Q: The target is a pyridoxamine 5'-phosphate oxidase family protein from a Gammaproteobacteria bacterium.

Target sequence: MDTTIAGAIAERGTLAYLISVGDDGPHTGNVQVELRGPRLYCALGTSASRNVGVQPAVSLLWPPEDPRGYALIVNGTVETGTVPDQAGDAGLVPIRLTKAVWHRPGLPTDPSSPCTSDCVRVEIGASA

Starting minibinder: GKVRRTETFYFSDGTIIEATKIVDEDNPDDVEIESMEINGEPINGVSFSPDYISFDGKKYSLDQLAEIVFKIYLVMKFDLN

Folding the sequences together gives this model.
């Protein structure tokens, strides 16, 4: 389980759920992402585009294949209309990454025992 | 054939999810949500497919939504009891 964002995405692949929130509530759908430094680039569908226009914070989720495995959860802010994309990026928006974790909820086996979420910090931009 | 399953999921952060699913025994990836509750409160309108997860979640913050989406995914993809 890699603790750099580049390694974590390489382990999980480029398909994630993107969670955005607007005036009509949340939308969650798949996106393909490309990591470039501290930013992910992806195309937004109609609902996500509308939502980030209301407020730009988003979360991305790579769920595990094993129910006891870690999800990769990455938070960021969409930066529409700010910086030109590199060549070949038509229709892609940058998401400036703010936090990334490997996260799993444990299943409690003893209801009298406190269980803590299992989170491992993932480094953004500092090592890639 | 389709069967109804009700499962209770206990998460390490103290969250309890109770879900009633309709599962097609001949196609186990074909799972439909009949009802779902988080900590005893119903979540309405839950829909799950390989490419999206939807529910009536207007009252939740983005951080809460990421947790809820992840937990819905786990409940829907796995039999965890």
């Amino acid at each position: 389980m890699d603790t750099t964002i580049a390694g974590a995405i390489a382990e999980r692949g480029t398909l994630a759920y993107l969670i955005s929130v607007g005036d009509d509530g949340p939308h969650t759908g798949n996106v393909q992402v490309e990591l470039r430094g501290p930013r992910l680039y992806c195309a937004l569908g109609t609902s996500a585009s509308r939502n980030v226009g209301v407020q730009p914070a988003v979360s991305l989720l790579w769920p595990p294949e094993d129910p006891r495995g870690y999800a990769l959860i990455v938070n960021g802010t969409v930066e529409t209309g700010t910086v030109p994309d590199q060549a070949g990026d038509a229709g892609l928006v940058p998401i400036r990454l703010t936090k990334a974790v490997w996260h799993r909820p444990g299943l409690p086996t003893d209801p009298s025992s406190p269980c803590t979420s299992d989170c491992v910090r993932v480094e953004i931009g500092a090592s890639a | 054939g389709k069967v109804r399953r009700t499962e209770t999921f206990y998460f390490s952060d103290g969250t309890i999810i109770e879900a009633t699913k309709i599962v097609d025994e001949d196609n186990p990836d074909d799972v439909e949500i009949e009802s779902m509750e988080i900590n005893g409160e119903p979540i309405n309108g839950v829909s799950f497919s390989p490419d999206y997860i939807s529910f009536d979640g207007k009252k939740y913050s983005l951080d809460q939504l990421a947790e809820i989406v992840f937990k819905i995914y786990l409940v829907m993809k796995f039999d965890l009891n």

A: All structures and binding effects here come from computational models of the complex, and none is measured.

Q: The first mutant has M36→F in the binder's third strand and E67→K in its helix. How does it fare?

A: It is predicted to improve binding and becomes the running best. Binder K67 still rests against target H103 but lacks the hydrogen bond the glutamate made, so that bond appears dispensable. Position 36 has no lasting contact before or after, and the contacts leave the gain unexplained.

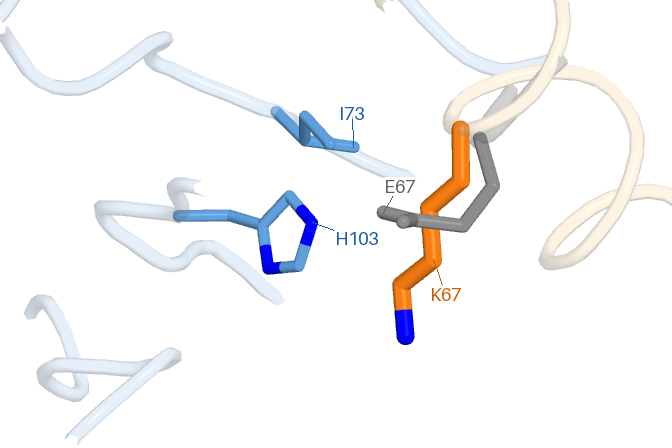
E67→K beside target I73 and H103, with the old side chain gray, the new one orange and target residues blue. In every panel, a dashed line is a polar contact in that particular model; some don't hold up in repeat predictions, and the text doesn't count them.

Q: What about F55→M in a loop, with A66→M in the helix?

A: This is a large predicted loss, with no reliable placement of the binder. In the running best, F55 grazes target P26 and A66 sits against target I73. Methionine may be too long for the space alanine fills, though losing the ring at 55 could also matter.

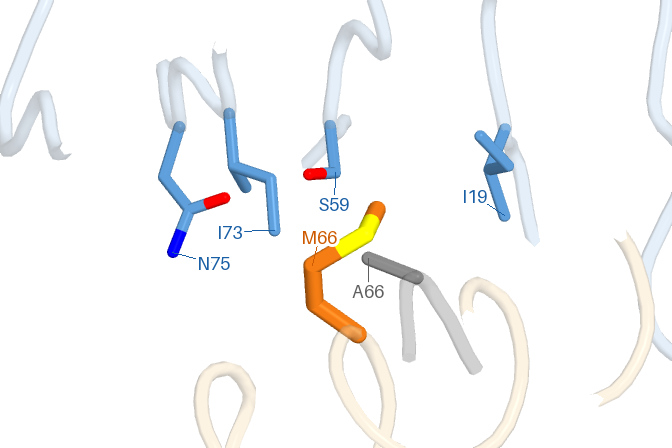
A66→M with target I19, S59, I73 and N75.

Q: And the helix swaps D63→P and F70→L?

A: Computed binding goes down. Binder D63 hydrogen-bonds to target N75, which proline can only brush, and proline tends to strain a helix. Binder F70 spreads over target L61, P64, A71, H103 and P105; leucine picks up P63 but lets go of P64 and H103. Either a smaller nonpolar surface or a disturbed helix could be responsible.

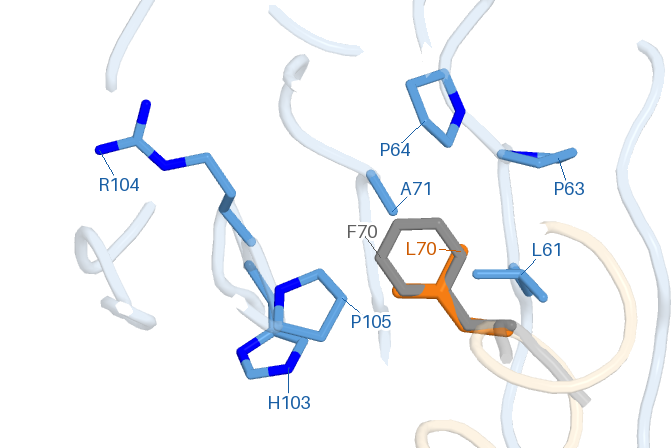
F70→L among target L61, P63, P64, A71, H103, R104 and P105.

Q: What comes of D30→N in the third strand and Y52→E in the fifth?

A: Predicted binding is essentially unchanged, so neither is kept. Binder Y52 leans on target H27, whereas glutamate hydrogen-bonds to it. Binder position 30 stays clear of the target, and L74 slips off target P105. The new bond brings no net benefit in this combination.

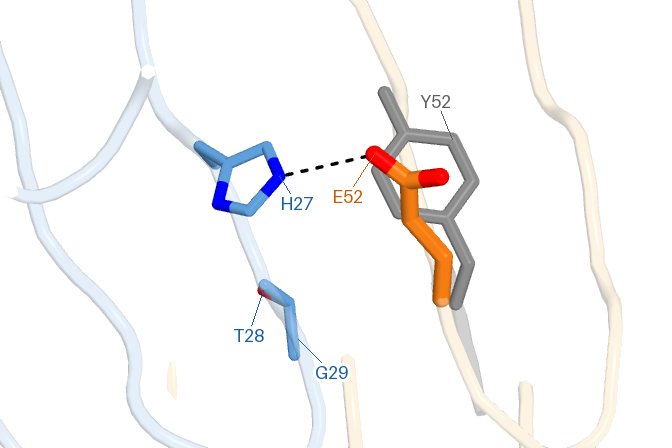
Y52→E near target H27, T28 and G29.

Q: How about L62→F and K67→L, both in the helix?

A: They are expected to hurt badly, and the model cannot settle on a binding arrangement. Binder L62 normally nestles against target strand residues A57, V58 and S59, where a rigid ring may not fit. Leucine at 67 also replaces a charged side chain next to target H103, so the blame cannot be assigned.

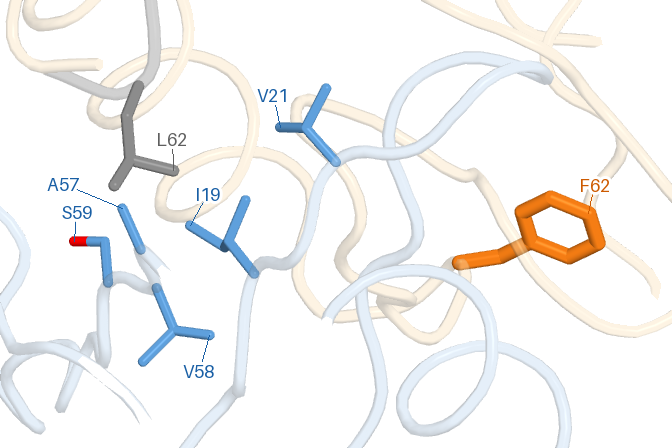
L62→F laid onto the earlier design's pose, with target I19, V21, A57, V58 and S59.

Q: Suppose L62→V comes with K58→R in the nearby loop?

A: That mutant is predicted to bind more weakly. Binder K58 lies along target D24 and G25, while arginine only skims V21, G25 and P26. V62 keeps leucine's partners, target A57, V58 and S59, but is shorter and less suited to a helix. Both mutants at 62 are consistent with leucine fitting best, though each includes another swap.

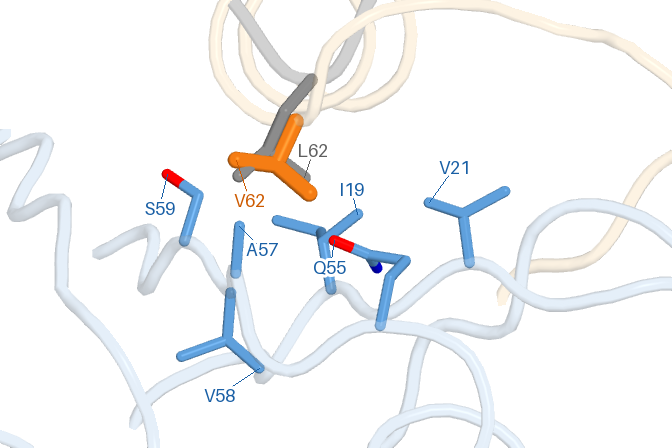
L62→V with target I19, V21, Q55, A57, V58 and S59.

Q: What happens with F11→I in the first strand and K71→E in the helix?

A: Computed binding falls sharply. Binder F11 covers target P105, G106 and P108, and isoleucine holds none of them, although E71 meets P105 more closely than lysine did. The binder shifts: its I33 pairs with target T28, while its D51 loses backbone pairing with target N30. The aromatic ring may help anchor this proline-rich loop, but the charge reversal could contribute too.

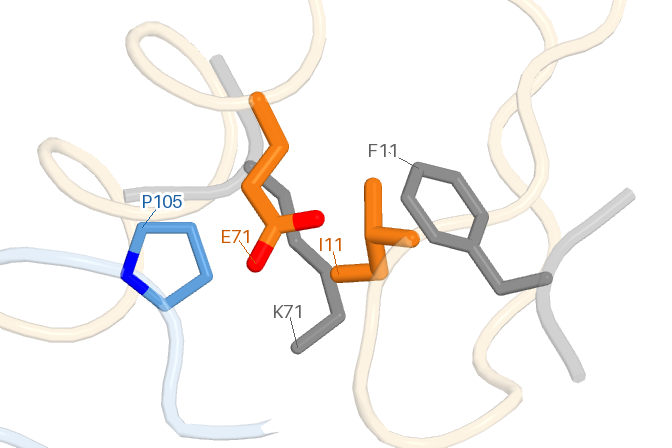
F11→I and K71→E near target P105, with the old binder laid onto the new pose.

Q: And Y73→R in the helix, with F78→Y in the loop after it?

A: The pair is predicted to impair binding severely, leaving no trustworthy model of the complex. In the running best, binder Y73 lies against target Y17 and P63, and F78 against target E65, D66 and P67. Arginine puts a charge where a ring met largely nonpolar surface, plausibly a greater disruption than the added hydroxyl at 78.

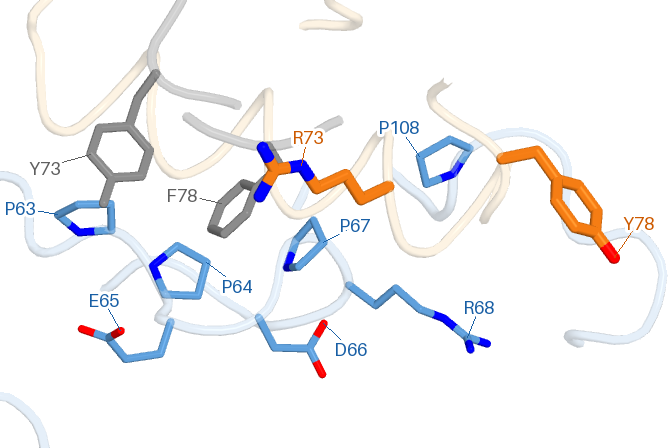
Y73→R and F78→Y laid onto the earlier design's pose, near target P63 through R68 and P108.

Q: What does Y52→E do when paired with the loop swap N27→D?

A: This is a predicted gain, and both swaps join the running best. Binder E52 again hydrogen-bonds to target H27. Binder L62 gains contact with target I19, L74 leaves target P105, and position 27 has no lasting contact either way. Since the same bond appeared in a neutral mutant, it cannot explain the gain alone.

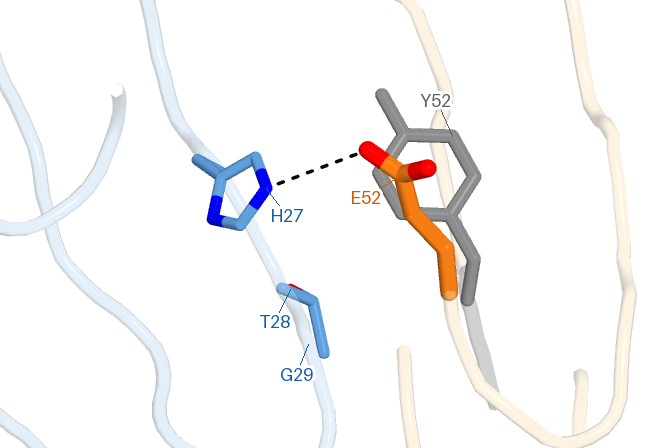
Y52→E alongside target H27, T28 and G29.

Q: Then how do E52→Q and the loop swap G57→Y fare?

A: They are expected to hurt a great deal. Glutamine loses the hydrogen bond to target H27, only brushing it and T28. Tyrosine adds contact with target G25 and P26, where glycine hardly reached P26, but binder L62 leaves target I19. The histidine may prefer a carboxylate, or the binder's loop may need glycine's backbone freedom.

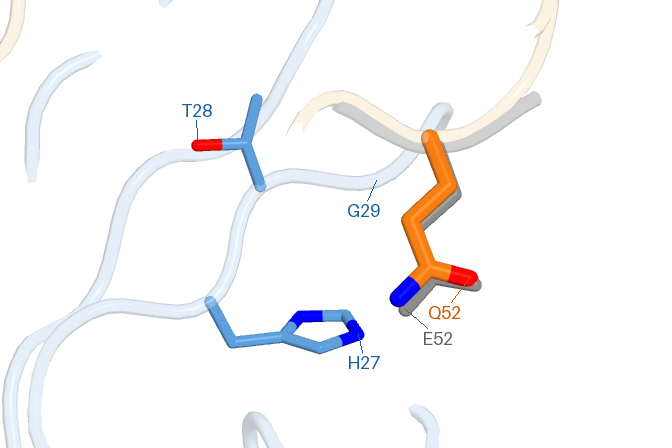
E52→Q next to target H27, T28 and G29.

Q: What about F48→L in the fourth strand and L74→F in the helix?

A: This mutant is predicted to bind much more weakly. Either residue at 48 only grazes target Y17, but binder P50 loses its backbone hydrogen bond to that tyrosine. At 74, leucine's contact with target P67 gives way to phenylalanine's with P105 and L107. The swaps may disturb how the strand and helix sit against the target.

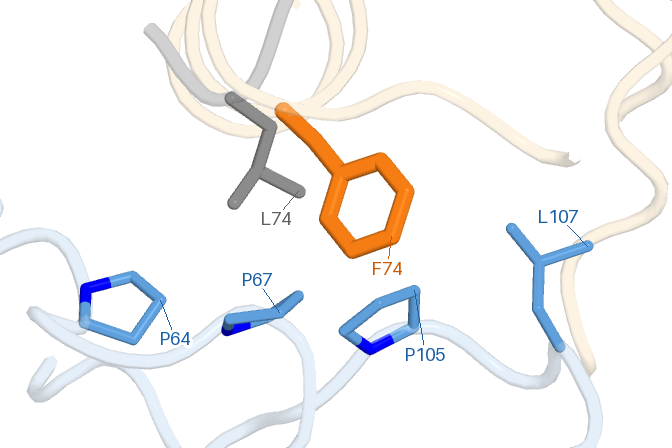
L74→F with target P64, P67, P105 and L107.

Q: And E41→D in a loop, with K71→A in the helix?

A: Computed binding goes up, making this the running best. Neither new residue holds on to the target, and K71 had only skimmed target P105. Yet binder F9 now meets target P105, F11 reaches target H103, and Y10 pairs its backbone with target G106. Binder K58, L62 and K67 give up target D24, I19 and H103, respectively. Trimming the lysine may let the first strand approach, though that swap is not isolated.

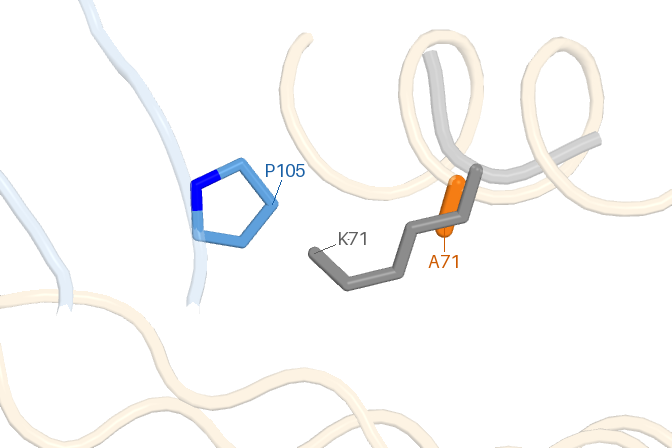
K71→A near target P105.

Q: What follows from D51→T in a loop and D63→Q in the helix?

A: Predicted binding stays about level, and the running best stands. Binder T51 keeps the pairing with target N30, as makes sense for a bond between backbones. Q63 loses the hydrogen bond to target N75, while binder L62 regains target I19. Neither aspartate looks essential, unless the effects offset each other.

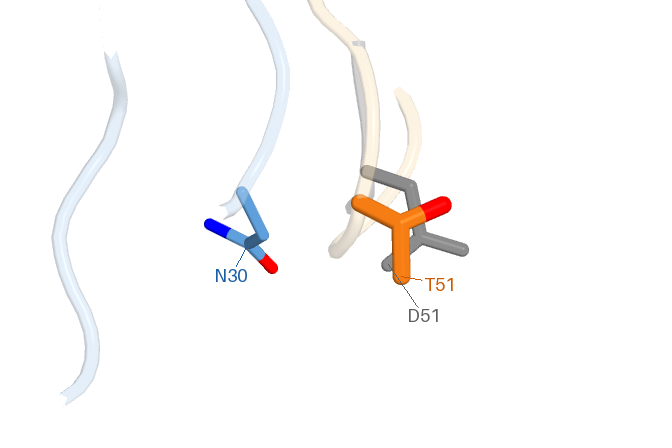
D51→T beside target N30.

Q: How about I53→K in the fifth strand and F70→M in the helix?

A: The result is a heavy predicted loss. Binder I53 presses against target Y17 and T28 and pairs its backbone with T28; lysine retains only a faint touch on T28. M70 keeps phenylalanine's partners and adds target I73 and H103. That points toward the loss of a branched, nonpolar strand residue at 53, without clearing methionine.

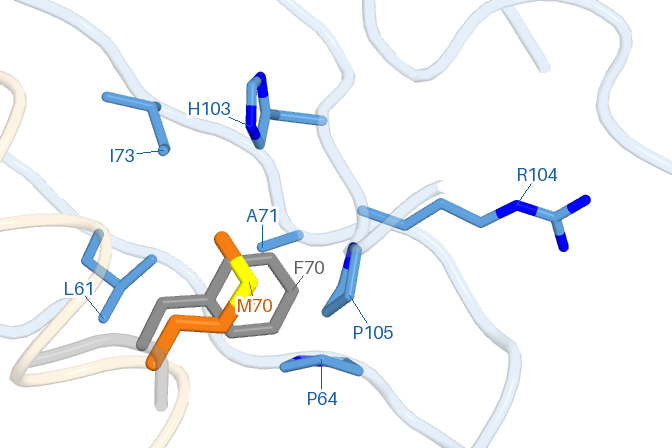
F70→M among target L61, P64, A71, I73, H103, R104 and P105.

Q: What do T8→K and F9→I do in the first strand?

A: They are expected to help, and both enter the running best. Binder T8 only skimmed target G106, L107 and P108, whereas lysine settles against P108, probably using its long carbon chain. I9 keeps target P105 and adds L107. Binder Y10 also closes onto target G106, and L80 onto target L107, suggesting a snugger fit along this loop.

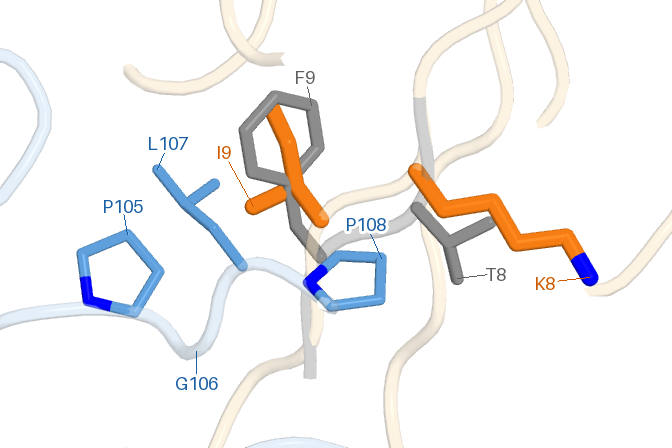
T8→K and F9→I along target P105, G106, L107 and P108.

Q: And F48→G with S49→R in the fourth strand?

A: Computed binding drops steeply. Both old residues just brush target Y17, and neither replacement stays in touch. Farther away, binder K8, I9 and Y10 lose their side-chain or packing contacts with target P108, L107 and G106, respectively. Both mutants that replace F48 fare poorly, so its ring may support the binder's fold, although each carries another swap.

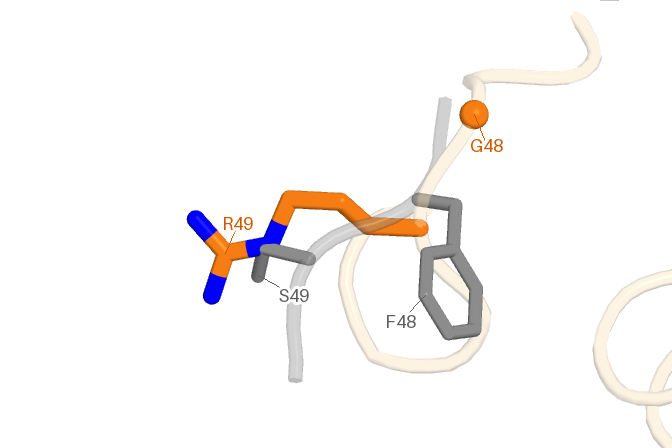
F48→G and S49→R, with the old binder laid onto the new pose and no target residue close enough to draw.

Q: Which design is best overall?

A: The one carrying T8→K, F9→I, N27→D, M36→F, E41→D, Y52→E, E67→K and K71→A. It is predicted to bind far more tightly than the start, with a confidently modelled interface.

Final sequence: GKVRRTEKIYFSDGTIIEATKIVDEDDPDDVEIESFEINGDPINGVSFSPDEISFDGKKYSLDQLAKIVFAIYLVMKFDLN

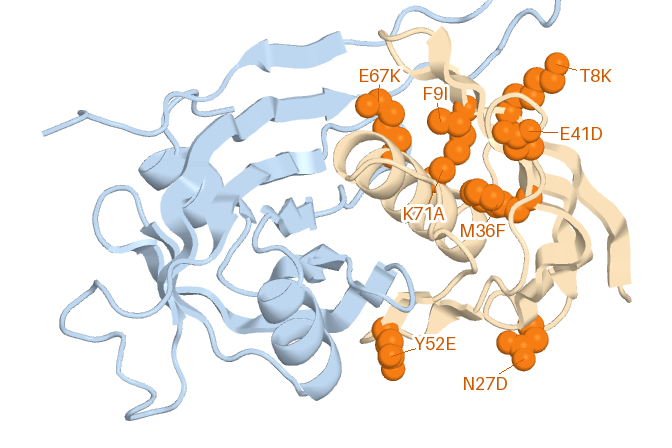
The whole final complex, with the target pale blue, the binder pale orange and side chains that differ from the start as orange spheres.

Q: What does this target want from a binder?

A: The predictions favor backbone pairing at separate sites: binder D51 and I53 with target N30 and T28, and binder Y10 with target G106. Around that glycine, the target's proline-rich loop suits a long side chain at binder position 8, a branched nonpolar one at 9 and an aromatic ring at 11, with a small residue nearby at 71.

Across the target's sheet and adjoining loop, they favor mostly nonpolar binder residues: I53 against Y17 and T28, L62 against A57 through S59, V69 against I19, F70 against L61 and P64, Y73 against Y17 and P63, and F78 against E65 through P67. Glutamate at binder 52 suits target H27, while side-chain bonds from binder 63 and 67 appear optional.

Because swaps come in pairs, the warnings are tentative. The predictions argue against extra bulk at binder 57, 62, 66 or 74, positive charge at 53 or 73, proline in the helix, and replacing the phenylalanines at 11, 48 or 70.